# A minibinder for the Echinicola pacifica RNA polymerase sigma-70 factor

Target sequence: MIMGDTTFSDTYILDRIRQGDQKSFDRLYQHYWEILYRSAYSRIKSHDLAEDIVQEVFMDIWKRRSTLKIKGSIKVYLLTAVKYHIFKLVQEMHLHEELDLAKLSLSRLQENTVELDDIYQLIEHSLEKLPSSHAAIFQMHRMEGMSIPEVSDALQMAPQTIYNALSRITKQLKNELKGYYTLFL

Starting binder, 66 residues: SIERLFAIAYYLARRAERKGDPELRPLVFALFILKSILEESPDEEERRPFLRLFRIVLEELARRLQ

Backbone model:
């Protein structure tokens, strides 16, 4: 081009982000956040929810950056991701109303409040017994959505070790909660 | 469906993390532990009490995020 082009190309910036370049990621965010925000806000009519959706879209990109494959336009990909998150949010809102109705039914029984406190204590005590490596594995895989290969690479652990830890955590807590449920529910 | 409940749990957990409220952290941990138990329990009778607990914790998290 004869005229100065000061914008990054989509393919260049994606390659940099894939390699962990945070400056390129920040530039991607700065370039697209307003378009995504306007798209989200036009559909959901809430500042807080629209901001949440835009942040979720970019957090997903950063989290999956090493395996990110975008065919075609980054803009189209990002706008499609916004629509996906709006769809999930709308389903969540409908389910939230259903949960509120069910909670009104259940909350008239003080039993739910007692169960919740007991469950907290059981889970907190069980988590305190876990090795720090097990807690990290659970956080990365179950809560942050990292794949087993991604956790394996991050922690320098064999995948079988990760599977065994997850199974042990789940089995321990299942047995404790089952014991509680049998005795008090 | 149970997949729908899992999607809602994931979304609410991310909202709770953004708020940074330490009182929400045990609810988030409980949800993901119960999700893990449900995914590894193929028998419907075995899943039933854990699904009931999952709904109770999910309802409370949703309430606190309102």
């Amino acid at each position: 081009m004869i005229m100065g082009d000061t914008t990054f190309s989509d393919t260049y910036i994606l390659d940099r982000i894939r390699q962990g370049d945070q400056k390129s990621f920040d530039r991607l965010y700065q370039h697209y956040w307003e378009i995504l925000y306007r798209s989200a806000y036009s559909r959901i009519k809430s500042h807080d929810l629209a901001e949440d959706i835009v942040q979720e879209v970019f957090m997903d990109i950063w989290k999956r950056r090493s395996t990110l494959k975008i065919k075609g336009s980054i803009k189209v990909y990002l706008l499609t991701a916004v629509k996906y998150h709006i769809f999930k949010l709308v389903q969540e809102m409908h389910l939230h109303e259903e949960l509120d109705l069910a909670k009104l039914s259940l909350s008239r029984l003080q039993e739910n409040t007692v169960e919740l406190d007991d469950i907290y204590q059981l889970i907190e005590h069980s988590l305190e017994k876990l090795p720090s490596s097990h807690a990290a594995i659970f956080q990365m895989h179950r809560m942050e959505g990292m794949s087993i290969p991604e956790v394996s690479d991050a922690l320098q652990m064999a995948p079988q070790t990760i599977y065994n830890a997850l199974s042990r955590i789940t089995k321990q807590l299942k047995n404790e909660l089952k014991g509680y449920y049998t005795l008090f529910l | 469906s149970i997949e729908r409940l899992f999607a809602i749990a994931y979304y609410l957990a991310r909202r709770a993390e953004r708020k940074g409220d330490p009182e929400l952290r045990p609810l988030v941990f409980a949800l993901f532990i119960l999700k893990s138990i449900l995914e590894e329990s193929p028998d419907e009778e075995e899943r039933r009490p854990f699904l009931r607990l999952f709904r109770i914790v999910l309802e409370e998290l949703a309430r606190r995020l309102q």

The starting binder uses helices 2 and 3 to cover a hydrophobic target surface that includes Ile119, Tyr120, Ile123, Phe138, Met143 and Leu173. Nearby, target Arg142 and Lys174 form salt bridges with binder Glu40 and Glu46, respectively. All structures and binding effects here are model predictions, not experimental findings.

## Leu5 to Met, Leu53 to Met, Arg64 to Asn

Predicted binding is essentially unchanged from the start. In a shifted pose, Met53 on helix 3 keeps target Ile119 and adds Leu177 and Tyr181, while binder positions 27 and 64 lose touch with target Tyr120. Gains and losses may cancel.

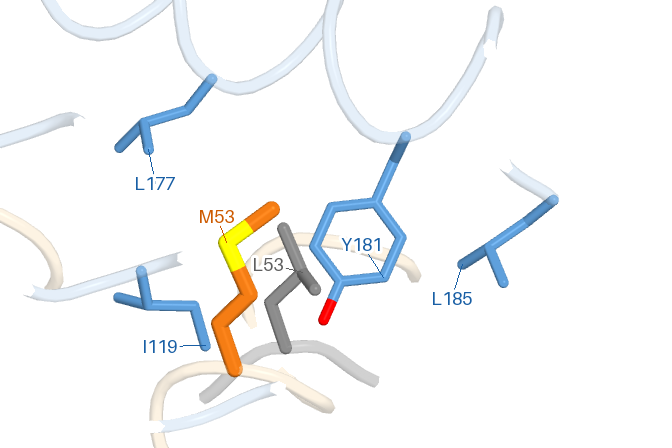
Leu53 to Met, old side chain gray and new orange, with target Ile119, Leu177 and Tyr181 in blue. Dashes in these pictures mark polar contacts in a single prediction; the description keeps to bonds found in a majority of the models.

## Pro26 to His, Ile56 to Phe

This pair is predicted to be harmless. Binder His26 adds a hydrogen bond to target Tyr120, and Phe56 rests against target Leu109, Val114 and Leu116, where isoleucine made only glancing contacts. The pose shifts and other contacts disappear, leaving no net gain.

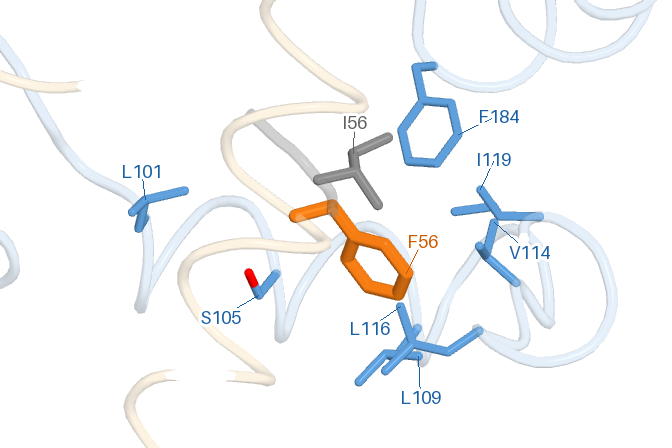
Ile56 to Phe near target Leu109, Val114 and Leu116.

## Ile33 to Ala, Glu40 to Asp, Glu59 to Gln

The combination is computed to be neutral. Binder Ala33 keeps target Ile123 but gives up Phe138 and Leu173. The shorter acid at position 40 switches its salt bridge from target Arg142 to Lys174, and position 59 trades target Leu99 for Leu101.

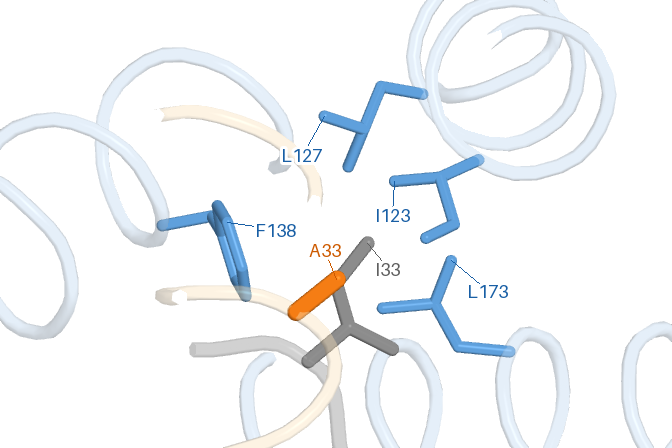
Ile33 to Ala with target Ile123, Phe138 and Leu173.

## Leu53 to Ile

Isoleucine here leaves predicted binding about the same. It retains target Ile119 and adds Tyr181 as the pose shifts, suggesting that several similarly sized hydrophobic side chains fit.

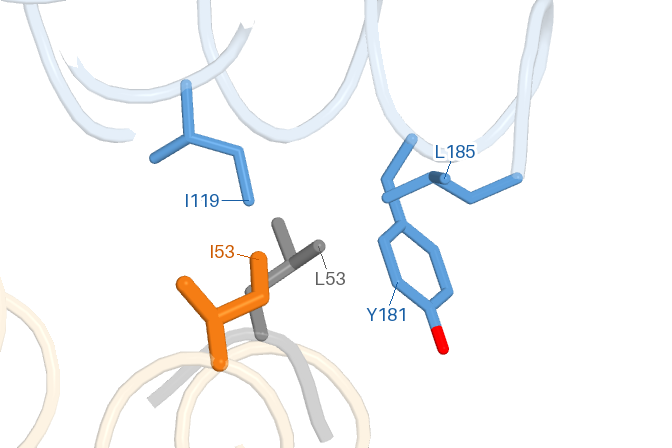
Leu53 to Ile beside target Ile119, Tyr181 and Leu185.

## Leu27 to Trp, Phe32 to Ile, Ile37 to Phe

These helix 2 mutations are predicted to destabilize the complex. The original residues meet target Tyr120, the patch around Phe138, and Lys174, respectively. Extra bulk at 27 and 37 may crowd the interface, but the variant cannot be placed reliably and no single cause is isolated.

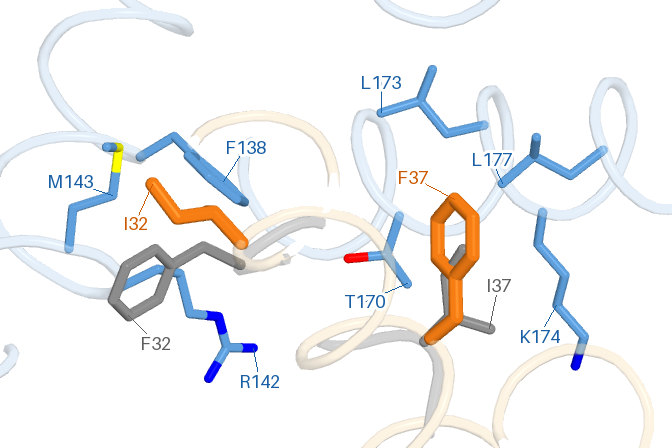
Ile37 to Phe and Phe32 to Ile, overlaid on the earlier pose, near target Phe138, Arg142 and Lys174.

## Glu46 to Asp

Shortening this helix 3 acid is predicted to be harmless. It loses packing against target Lys174 but keeps that salt bridge and adds one to Lys178, so either acid seems to suit this basic patch.

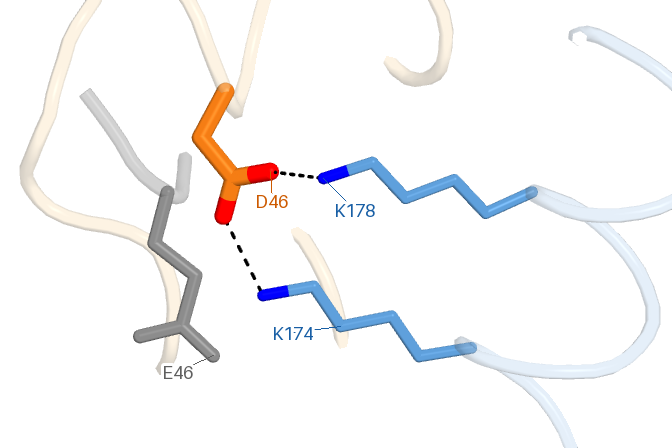
Glu46 to Asp with target Lys174 and Lys178.

## Ile33 to Ala

With this mutation alone, predicted binding is unchanged. Isoleucine sits against target Ile123, Phe138 and Leu173, whereas alanine only grazes the latter two. Despite those hydrophobic neighbors, bulk appears dispensable here.

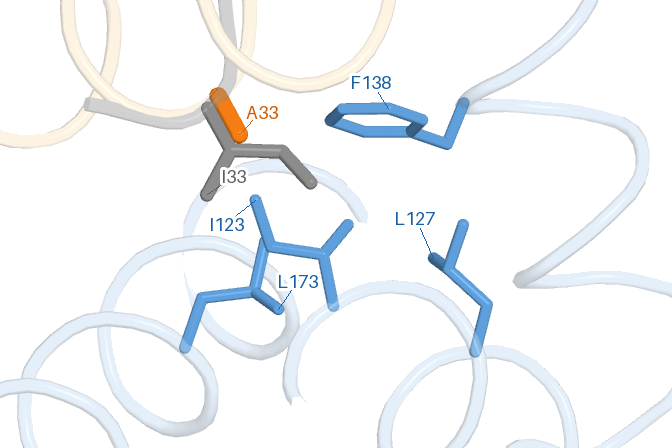
Ile33 to Ala among target Ile123, Leu127, Phe138 and Leu173.

## Arg18 to Tyr, Phe29 to Tyr

The pair is computed to be neutral, though the variant's placement is uncertain. Binder Arg18 has no stable partner, and Phe29 lies against target Leu127 and Met143. Whether tyrosine preserves that packing is unknown.

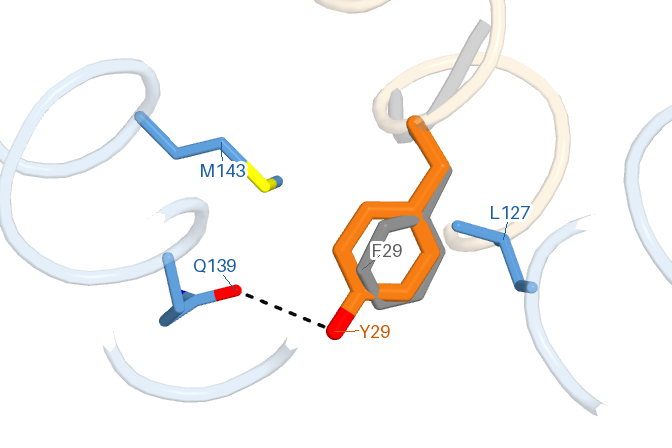
Phe29 to Tyr near target Leu127, Gln139 and Met143.

## Arg4 to Asn, Ile33 to Gln, Glu46 to Phe

Predicted binding is reduced, and no dependable pose emerges. Glutamine would put a polar group among target Ile123, Phe138 and Leu173, while phenylalanine cannot keep the salt bridge to target Lys174. Either could contribute, but the mutations' effects cannot be separated.

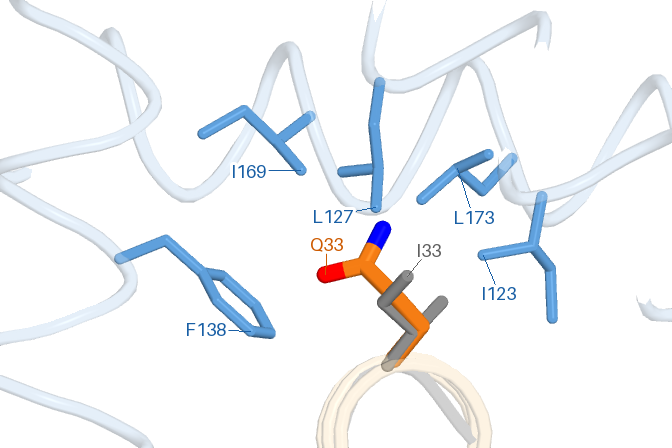
Ile33 to Gln, overlaid on the earlier pose, with target Ile123, Phe138 and Leu173.

## Leu5 to Met

This helix 1 swap is predicted to be harmless. Neither side chain holds a lasting contact with the target, which fits the lack of effect.

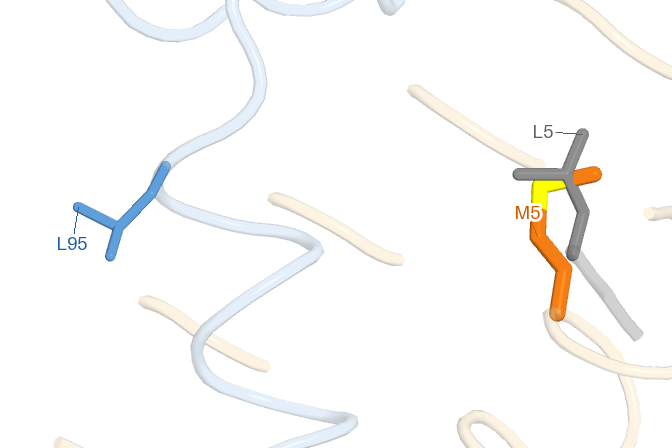
Leu5 to Met with target Leu95.

## Phe32 to Leu

Predicted binding stays about level. Phenylalanine contacts target Phe138, Arg142 and Met143. Leucine might supply enough hydrophobic surface to substitute, but the pose is too uncertain to tell.

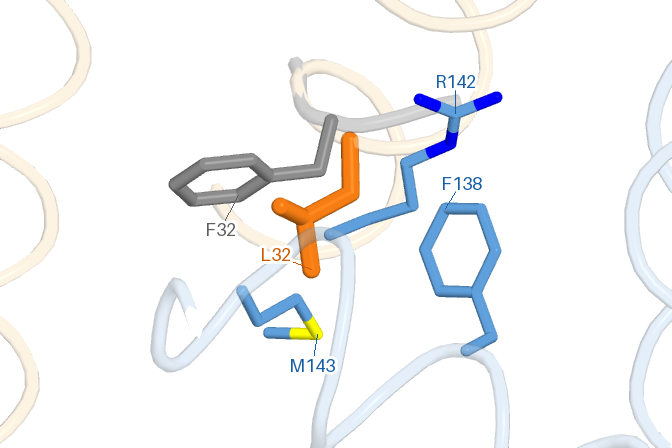
Phe32 to Leu, overlaid on the earlier pose, beside target Phe138, Arg142 and Met143.

## Arg18 to Lys, Ser36 to Ala

Together these are computed to be neutral. Binder position 18 remains unengaged, and Ala36 loses serine's hydrogen bond to target Arg142, which therefore seems expendable.

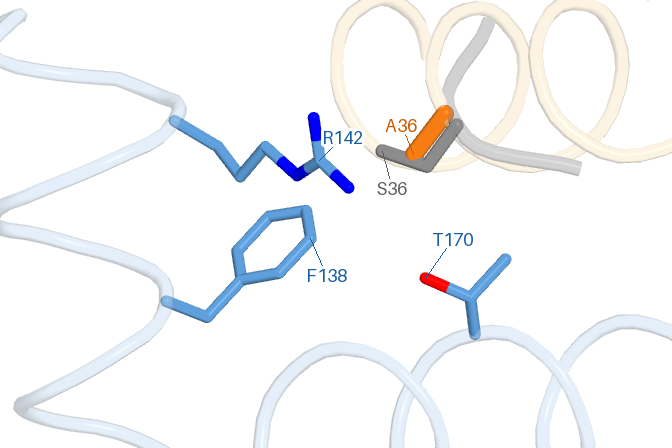
Ser36 to Ala near target Phe138, Arg142 and Thr170.

## Ile8 to Leu, Ala62 to Gln, Gln66 to His

Predicted binding is unchanged, so the starting binder remains the best design so far. None of the original residues engages the target steadily. In a shifted pose, Leu8 brushes target Val90 and Met93, and Gln62 skims target His94.

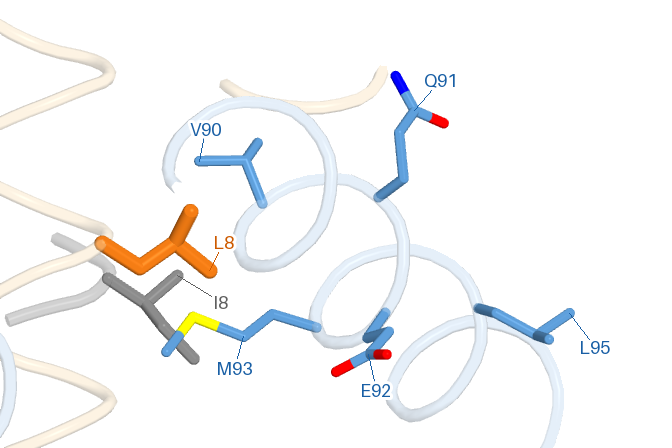
Ile8 to Leu with target Val90, Met93 and Leu95.

## Ile8 to Leu, Arg14 to Asp

This pair is predicted to stabilize the complex greatly, and both mutations are carried forward. The pose shifts and helix 1 joins the interface. Leu8 settles against target Val90, while Asp14, unlike the unengaged arginine, forms a salt bridge with target Lys83 and contacts Phe87. Binder Glu3, Arg4 and Phe6 also gain partners.

Reversing the charge near target Lys83 plausibly lets the helix approach. Leu8 brings no gain in the preceding variant, which points toward Asp14, but the two may act together.

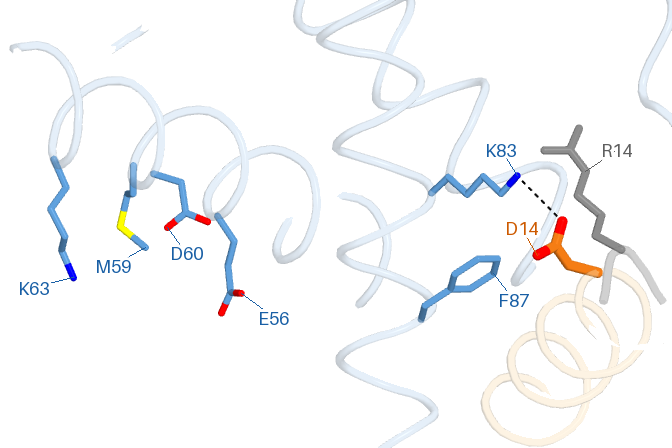
Arg14 to Asp with target residues including Lys83 and Phe87.

## Tyr10 to Glu, Glu46 to Ala

Against the new best design so far, this variant is computed to be strongly unfavorable and is dropped. Binder Tyr10 on helix 1 spans target Arg43, Lys83, Ile86 and Phe87; glutamate retains only Arg43, albeit with a salt bridge. Ala46 forfeits the bridge to target Lys174. Lost aromatic packing and lost charge pairing may both matter.

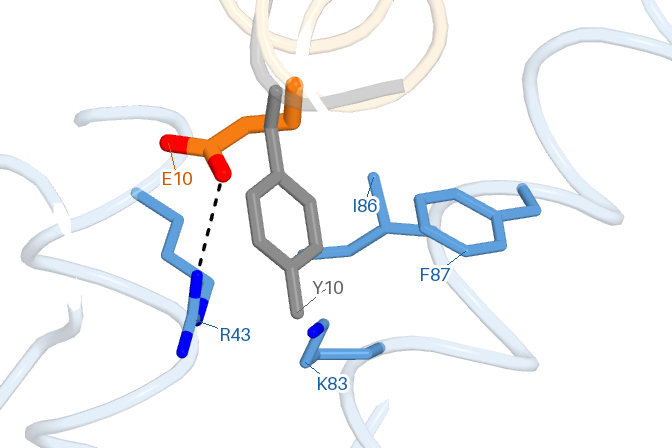
Tyr10 to Glu among target Arg43, Lys83, Ile86 and Phe87.

## Glu60 to Asp

This helix 3 mutation is predicted to be helpful and is kept. Glutamate leans on target Leu116, whereas aspartate hydrogen-bonds to target Tyr120, perhaps because the shorter chain positions its carboxylate better. Contacts also rearrange elsewhere, with binder Ala30 now meeting that tyrosine.

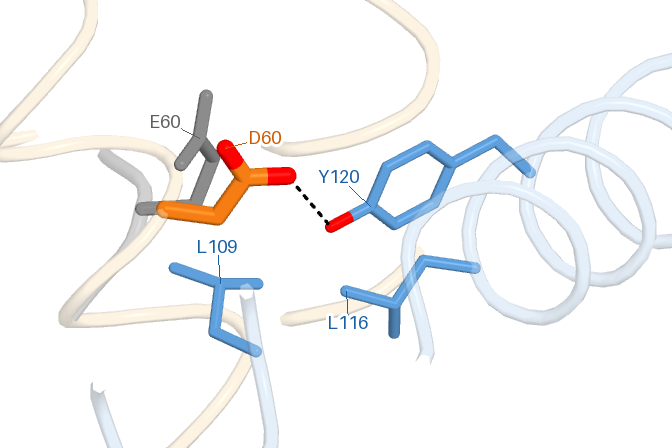
Glu60 to Asp near target Leu109, Leu116 and Tyr120.

## Glu3 to Ala, Ile33 to Ala, Ser36 to Ala

Predicted binding is improved, and all three alanines are kept. Position 3 moves from target Ser46 to Ile44, position 33 exchanges target Phe138 for Ile123, and position 36 stays against target Arg142 without its hydrogen bond. Binder Lys35 gains a hydrogen bond to the backbone of target Arg43.

Smaller side chains may let the helices seat more closely. Ala33 and Ala36 are neutral in earlier variants, so the gain could reflect Ala3, the combination or the altered pose.

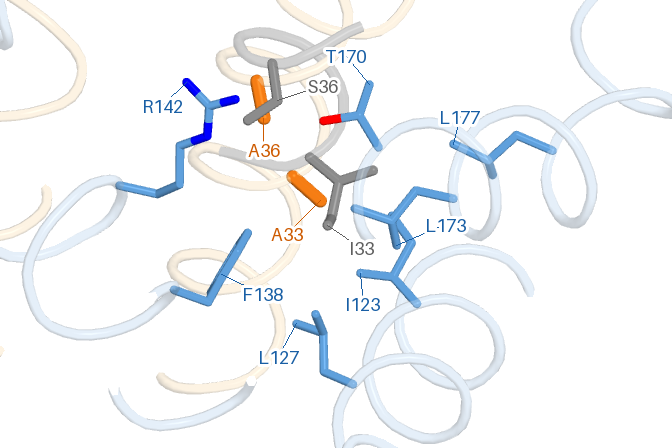
Ile33 to Ala and Ser36 to Ala with target Ile123, Phe138, Arg142 and Leu173.

## What this target wants from a binder

The best design overall carries Ala3, Leu8, Asp14, Ala33, Ala36 and Asp60. Its predicted binding is greatly improved over the start, with a confidently modelled interface.

Final sequence: SIARLFALAYYLADRAERKGDPELRPLVFALFALKAILEESPDEEERRPFLRLFRIVLEDLARRLQ

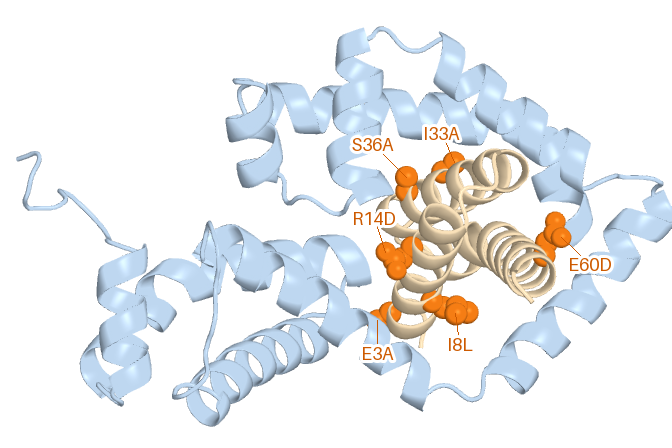
The final complex, target pale blue and binder pale orange, with side chains that differ from the start as orange spheres.

The predictions favor engaging all three binder helices. On helix 1, that means hydrophobic Leu8 against target Val90, aromatic Tyr10 against target Arg43, and aspartate at 14 beside target Phe87, although its salt bridge to Lys83 is absent from the final model.

On helix 2, the favored design places hydrophobic Phe29 and Phe32 around target Met143, small residues at 33 and 36, and an acid at 40 toward target Arg142. Helix 3 supplies an acid at 46 for target Lys174, hydrophobic residues at 53 and 56 for target Ile119 and Leu116, and a short acid at 60 for target Tyr120.

The cautions come from combined mutations and remain tentative individually: avoid bulky aromatics at binder positions 27 and 37, a polar residue at 33, and losing the ring at 10 or the acid at 46. Extra local contacts often leave predicted binding unchanged; the largest computed gain accompanies the recruitment of another helix.